Target, a DUF5333 family protein from unclassified Shimia: MKLRFVFAVGLGVVSIGSPALAQSKYDVFVGQYMAAAHVVTNCDEFTVSSAQEAGTIAKTQEGLRRQKVLKSLFYGKTAWLNAQGDSTLSERGVDPKNTKKICRFGRAVVGTDDAIGRFLGKK

Starting nanobody, numbered sequentially along the chain: QVQLVESGGGLVQAGDSLRLSCAASGRTDIIYRMGWFRQAPGKERERVASIFWGGELTDYADSVKGRFTISRDNAKRTLYLQMNTLKPEDTAVYYCAAELYYKGDYWGQGTQVTVSS

Backbone model:
């Protein structure tokens, strides 16, 4: 239980860590990027922005700190990163397990200013 | 989905340098993190170095900081590990690994590095 250190003191401190209920702007951005990556893994007609390009978009379009986005992507646990992307697709009405719907979504948003589509390119 | 082939291992003396290479092929467009790992006989596999696919961030195990450098040539789809000032405790099988978006980890076959005193 090193996280939360929770452990170290134990007084109402239970591992609250960041409340899971509140998503930061960084978590939302990471989810949008990971949703685009999920589209590319299901549909080989697309490319996904590099992490460097995503960091530039984070800074210029959302006012987010570039290095914090990059560190979240680099050090983030795979299960958490994938869950952020799946949740983002689900919020758009796209079942993250349905390849055909994911590909249709990709075609609808590629080349636009969509929050996910901005990370997609055509091969 | 991705194939990784290591090369560059061998037998060297303490103090020598060696450069490992890892050629990637297949769906390299969805790789987002790569790394070098090593396993000495009777020990658990340990991370040596990791790199973000675009090279923006790297991270090293404490035991190799200052001596080893991870790098990548994106055009050649090749990952490198430059190992300087080698010590006998660096003796291990070295593995290249790639993490693909949503597809998990892929591993090379490993290359033996032996450092004699």
């Amino acid at each position: 239980m090193k996280l939360r250190f929770v452990f170290a003191v134990g007084l109402g401190v239970v591992s609250i860590g960041s409340p899971a209920l509140a998503q930061s702007k960084y978590d939302v951005f990471v989810g949008q990027y990971m949703a685009a990556a999920h589209v590319v893994t299901n549909c080989d007609e697309f490319t996904v922005s590099s992490a460097q390009e995503a960091g530039t978009i984070a800074k210029t379009q959302e006012g987010l700190r570039r290095q914090k986005v990059l560190k979240s992507l680099f050090y983030g646990k795979t299960a958490w990163l994938n869950a952020q992307g799946d949740s983002t697709l689900s919020e758009r009405g796209v079942d993250p397990k349905n390849t055909k719907k994911i590909c249709r979504f990709g075609r609808a948003v590629v080349g636009t200013d969509d929050a996910i589509g901005r990370f997609l390119g055509k091969k | 989905q991705v194939q990784l082939v290591e090369s560059g291992g061998g037998l060297v003396q303490a103090g020598d340098s060696l450069r490992l290479s890892c050629a990637a092929s297949g769906r390299t467009d969805i790789i987002y993190r790569m790394g070098w790992f090593r396993q000495a006989p009777g020990k658990e596999r340990e991370r040596v170095a990791s790199i973000f696919w675009g090279g923006e961030l790297t991270d090293y195990a404490d035991s190799v900081k200052g001596r080893f450098t991870i790098s990548r040539d994106n055009a050649k789809r090749t990952l490198y590990l430059q190992m300087n000032t080698l010590k006998p405790e660096d003796t291990a099988v070295y593995y290249c690994a790639a993490e693909l978006y949503y597809k998990g980890d892929y591993w090379g076959q490993g290359t033996q590095v032996t450092v004699s005193s």

All structures and binding outcomes here were predicted from modelled complexes, not measured.

## Step 1: E99D+Y101F

With E99D+Y101F in CDR3, predicted binding was weaker than for the parent, the starting nanobody. The shorter D99 still hydrogen-bonded to target T78 but no longer packed against it. F101 kept its place against target Y33, M34 and A37 but lacked the hydroxyl that had bonded to Y33. Either loss could have mattered.

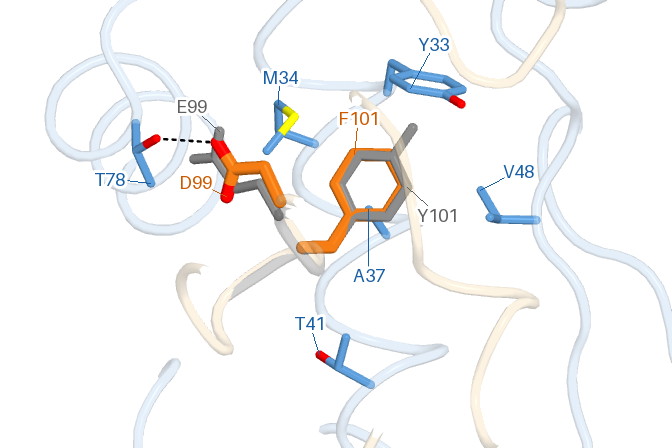
E99D+Y101F near target Y33, M34, A37 and T78, with old side chains gray, new ones orange and target residues blue. These views use one predicted model apiece and draw its polar contacts as dashes; the text follows the consensus of the predictions, so the two can differ.

## Step 2: L57K

For L57K in CDR2, predicted binding deteriorated sharply relative to the parent. Leucine had rested on target L70, K71 and F74, and the variant could not be placed reliably. A positive charge probably suited neither that greasy patch nor the lysine in it.

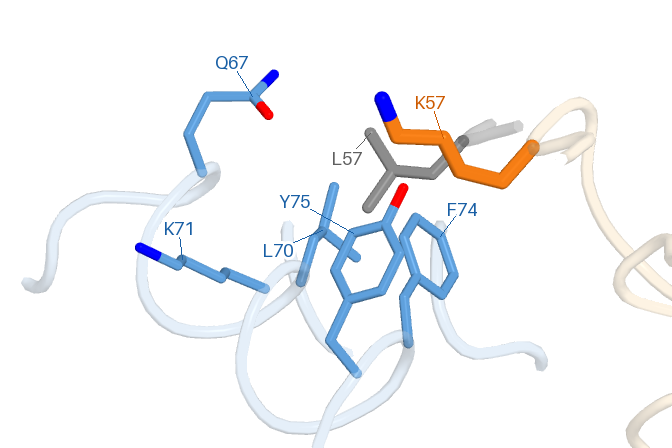
L57K with target L70, K71 and F74.

## Step 3: R27H

R27H in CDR1 greatly weakened modelled binding. Arginine had hydrogen-bonded to the backbone of target V40, despite lying near the like-charged K123, whereas histidine made no lasting contact. The salt bridge from binder D29 to target K123 also disappeared, so the cost may have been partly indirect.

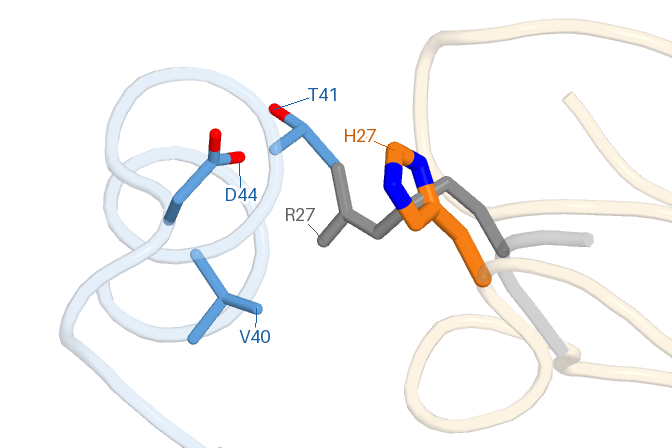
R27H with target V40, T41 and D44.

## Step 4: I51V

After I51V in CDR2, predicted affinity was about the same, and the parent was retained. Both side chains only grazed target F74. Binder S50 and E99 lost their packing on target F74 and T78, and binder Y102 its hydrogen bond to the target M34 backbone, suggesting that these contacts were dispensable.

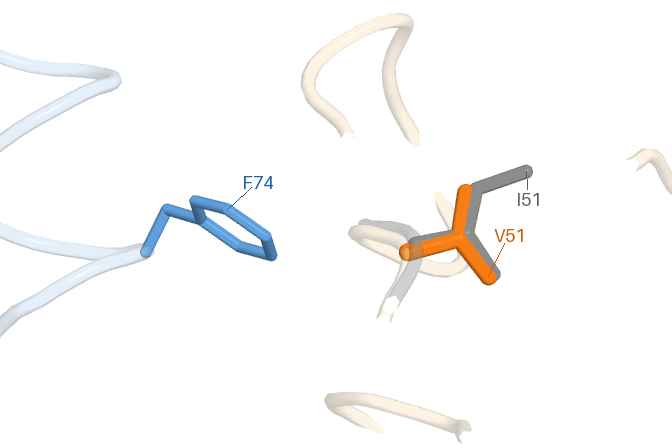
I51V beside target F74.

## Step 5: D29A

Taken alone, D29A in CDR1 was expected to bind far less tightly than the parent. Alanine could not replace the aspartate's salt bridge to target K123, and no dependable pose emerged. Together with step 3, this pointed to the charge pair as an anchor.

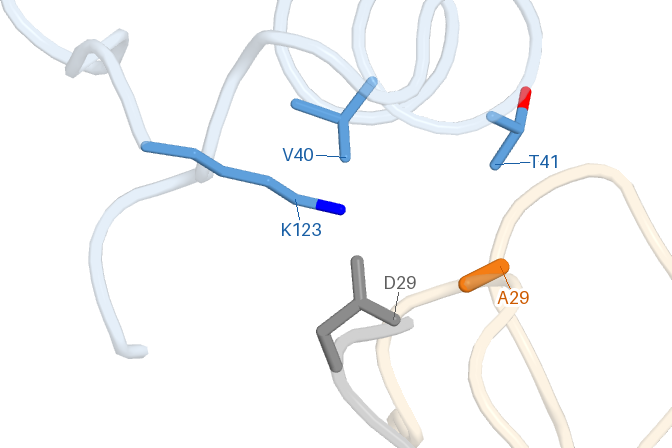
D29A overlaid on the parent's pose, with target V40, T41 and K123.

## Step 6: Y32F+L57M

With Y32F in CDR1 and L57M in CDR2, predicted binding was stronger, and this design became the parent. F32 kept the tyrosine's packing on target L81 and added L73, while binder R33 gained a hydrogen bond to the L73 backbone. M57 covered target L70, K71 and F74 as leucine had. Shedding a hydroxyl beside leucines and fitting a flexible nonpolar chain were both plausible benefits, but neither was tested separately.

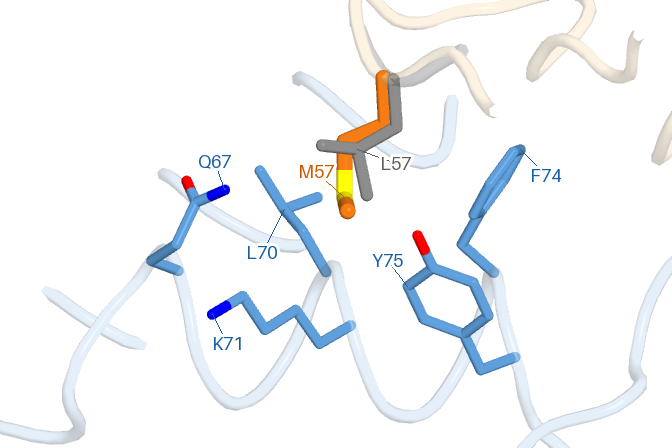
L57M with target L70, K71 and F74.

## Step 7: Y102Q

For Y102Q in CDR3, predicted binding declined relative to the parent. Tyrosine had lain against target M34, A37, H38 and N82, bonding to the N82 backbone. Glutamine hydrogen-bonded to H38 and N82 and reached T41, but left M34 and A37. Polar contacts apparently could not replace the ring's nonpolar coverage.

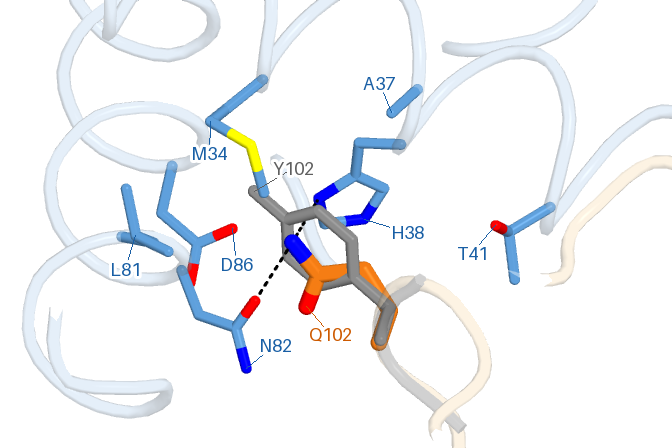
Y102Q with target M34, A37, H38, T41 and N82.

## Step 8: Y102K

Y102K weakened modelled binding. Lysine packed on target H38 and N82 and formed a salt bridge with D86, but gave up M34, A37 and the bond to the N82 backbone. The new charge pair seemed to be worth less than the ring it replaced.

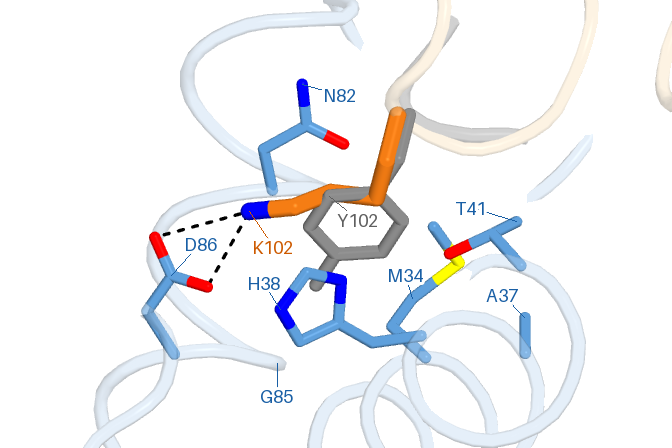
Y102K with target M34, H38, N82 and D86.

## Step 9: Y102D

After Y102D, predicted affinity was much lower. Aspartate hydrogen-bonded to target H38 and N82 as glutamine had, and likewise abandoned M34 and A37. Its negative charge near target D86 may explain the steeper fall, although binder D59 also lost its bond to target Y75.

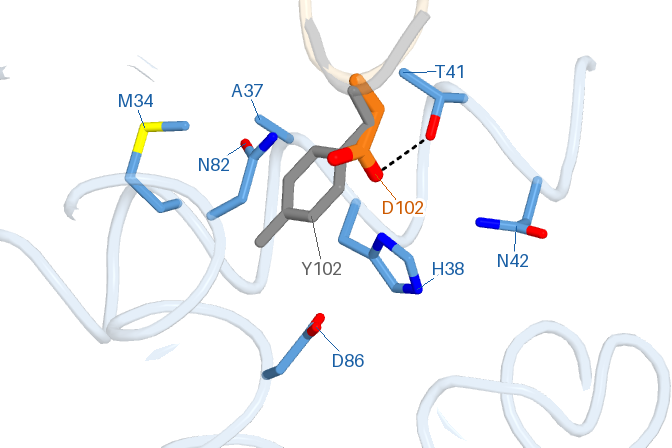
Y102D with target H38, T41, N82 and D86.

## Step 10: F52L

Taken alone, F52L in CDR2 was expected to bind more tightly than the parent, and it was carried forward. Leucine touched the same target residues as phenylalanine, A51, L70, L73 and F74, while binder K103 newly packed on target T41. The contacts did not clearly explain the gain, though a smaller hydrophobic side chain may have fitted more comfortably.

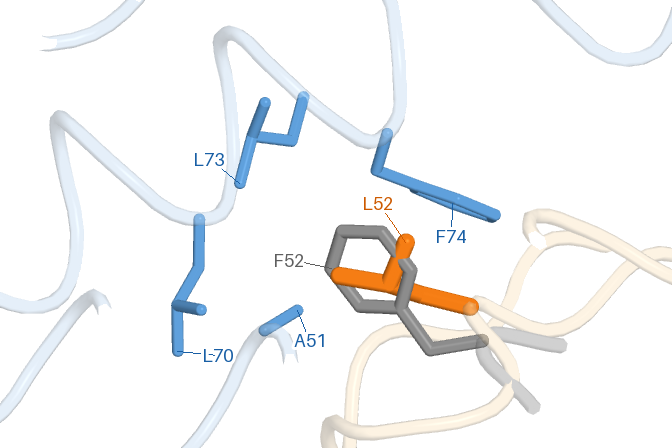
F52L with target A51, L70, L73 and F74.

## Step 11: L52A+Y102D

With L52A+Y102D in place, predicted binding was far weaker than for the parent, and the model found no convincing arrangement. Alanine was probably too small to fill the leucine's site against target L70, L73 and F74. However, Y102D had already been very costly alone, so the effect of L52A remained unknown.

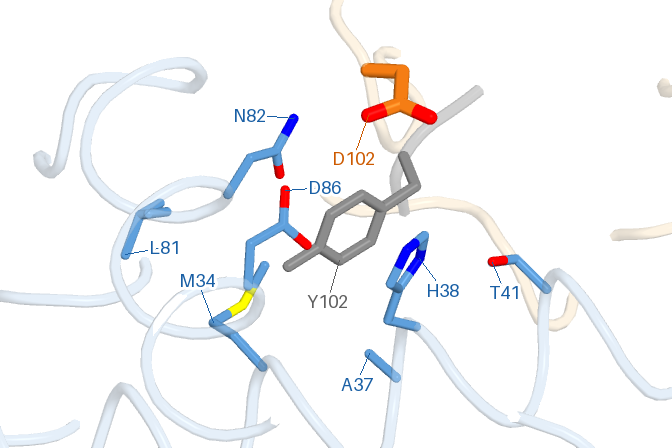
Y102D overlaid on the parent's pose, with target M34, H38, N82 and D86.

## Step 12: R33N

For R33N in CDR1, predicted binding fell steeply relative to the parent. Arginine had hydrogen-bonded to target T78 and the backbones of L73, F74 and G76, while packing on F7 and F74. Asparagine, presumably too short for this network, kept only the F74 packing. Binder D29 also lost its salt bridge, and binder F32 its contact with target L73.

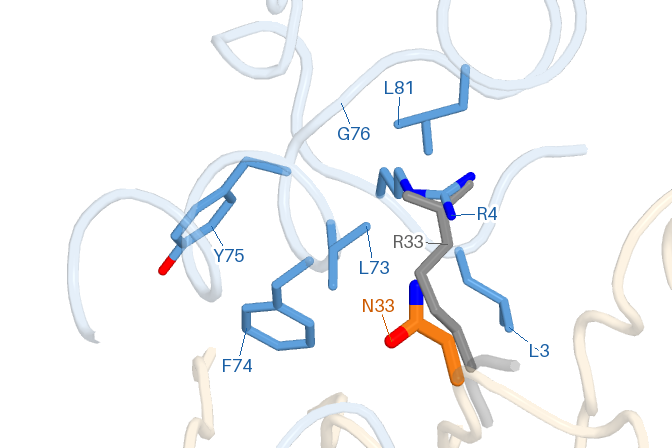
R33N with target L73, F74 and G76.

## Step 13: G54R+D105V

G54R in CDR2 together with D105V in CDR3 left modelled binding essentially as it was, so neither was kept. R54 retained the glycine's backbone bond with target Q52, added bonds to the V48 and A51 backbones, and packed on target S50. V105 lost the aspartate's packing and backbone bond at target F5. Gains and losses may have cancelled, or neither site mattered much.

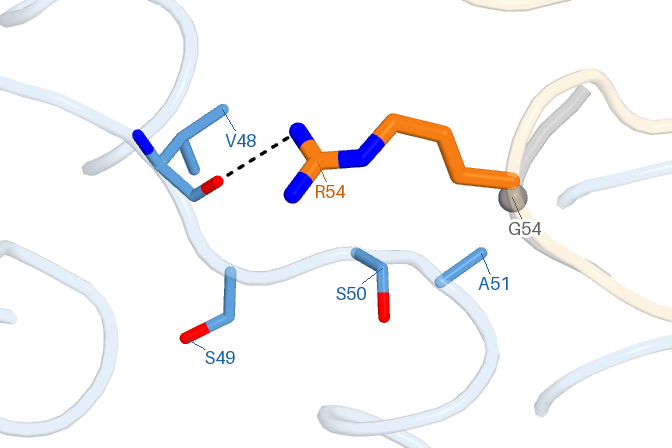
G54R with target V48, S50 and A51.

## Step 14: S50N+Y102G

After S50N in CDR2 and Y102G in CDR3, predicted affinity was lower. N50 still touched target F74 but lost the serine's packing and backbone bond at F7. G102 merely brushed target N82, leaving M34, H38 and T41. Losing the ring fitted the earlier results at 102, though S50N may have contributed.

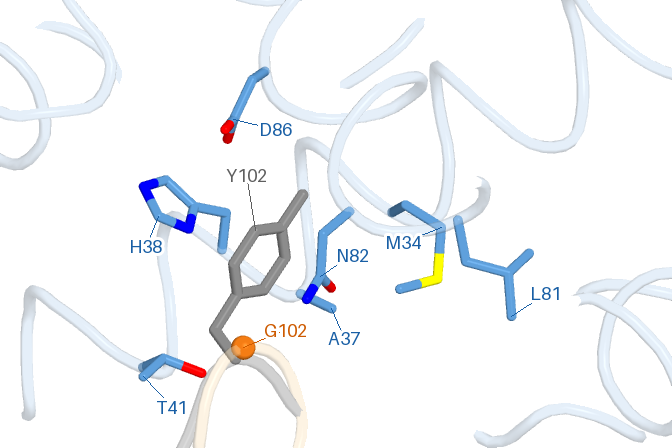
Y102G with target M34, H38, T41 and N82.

## Step 15: R33F+M34Y

The R33F+M34Y variant in CDR1 was expected to bind far less tightly than the parent. F33 packed on target F74 but could not donate the arginine's hydrogen bonds. Binder M34 had only skimmed target F7, and Y34 made no persistent contact. The pose also shifted. The result echoed R33N, but the bulkier residue at 34 could have shared the blame.

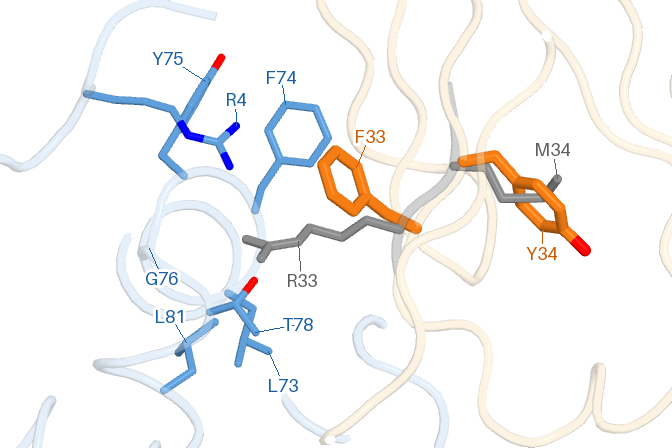
R33F+M34Y with target L73, F74, G76 and T78.

## Step 16: I51V

With I51V in the current parent, predicted binding was again about the same, and it was not adopted. Position 51 stayed at the fringe of target F74. Binder F37 moved from target F5 to V6, and binder D105 switched its backbone partner from F5 to R4, suggesting that the target's N-terminal loop was loosely held.

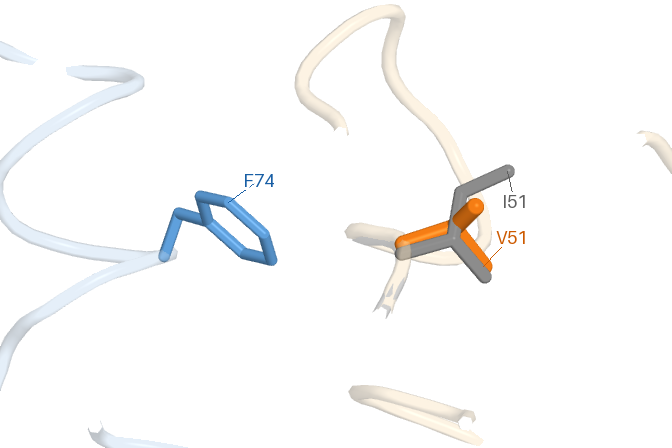
I51V next to target F74.

## Step 17: G54A+Y101K

For G54A+Y101K, predicted binding worsened greatly relative to the parent, with no trustworthy pose. Binder G54 had bonded backbone to backbone with target Q52, and binder Y101 had covered target Y33, M34 and A37 while bonding to Y33. Since position 54 had accepted arginine in step 13, a charge replacing the ring at 101 was the likelier cause, though it was not isolated.

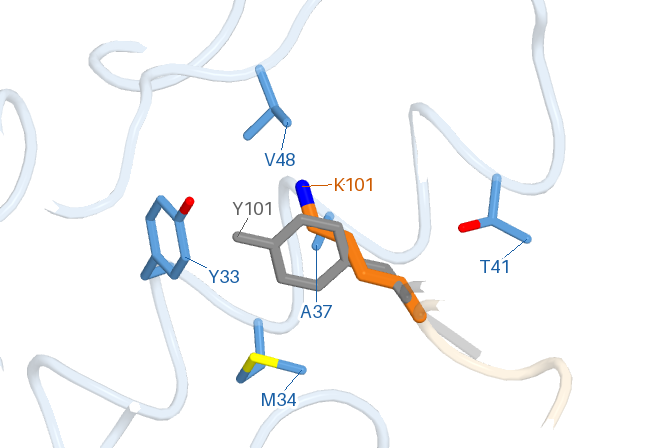
Y101K with target Y33, M34 and A37.

## Step 18: D59S

D59S in CDR2 left modelled binding about unchanged, and the parent stood. Serine kept the packing on target F74 but lost the aspartate's contacts with V9 and Y75, including the Y75 hydrogen bond. These appeared to contribute little.

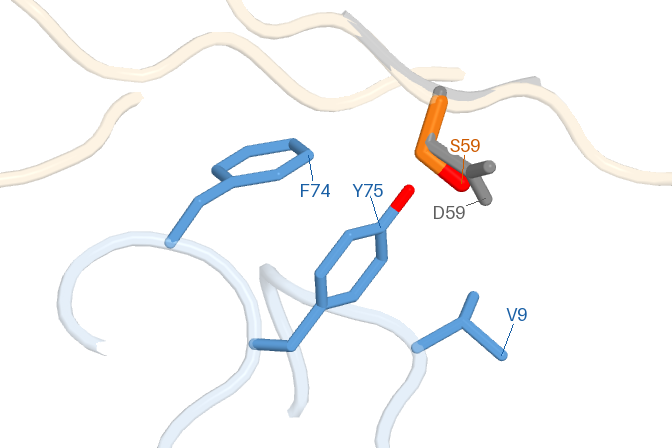
D59S with target V9, F74 and Y75.

## The design and the target's preferences

The best design carried Y32F+F52L+L57M and was predicted to bind far better than the start, with a confidently modelled interface.

Final sequence: QVQLVESGGGLVQAGDSLRLSCAASGRTDIIFRMGWFRQAPGKERERVASILWGGEMTDYADSVKGRFTISRDNAKRTLYLQMNTLKPEDTAVYYCAAELYYKGDYWGQGTQVTVSS

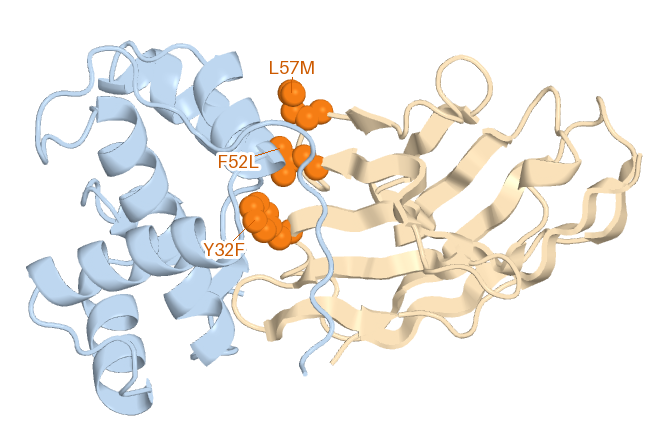
The final complex, with the target pale blue, the binder pale orange and the side chains changed from the start as orange spheres.

The predictions favored nonpolar side chains against the target's helical L70, L73, F74 and L81: leucine over phenylalanine at binder 52, with F32 and M57 supported as a pair. They also favored tyrosines at binder 101 and 102 against the helix bearing target Y33, M34, A37 and H38, although 101 was only ever changed alongside another position.

The favored polar anchors were binder R33, reaching target T78 and the backbone of L73, F74 and G76, and binder D29, paired with target K123. Arginine was also preferred to histidine at binder 27. Binder 51 and 59 tolerated smaller residues, 54 and 105 tolerated a joint change, and contacts with the target's N-terminal loop looked too changeable to design around.

The predictions argued against lysine at binder 57, against removing R33 or D29, and against trading the ring at 102 for a polar or charged side chain, especially aspartate, even when it brought new hydrogen bonds or a salt bridge.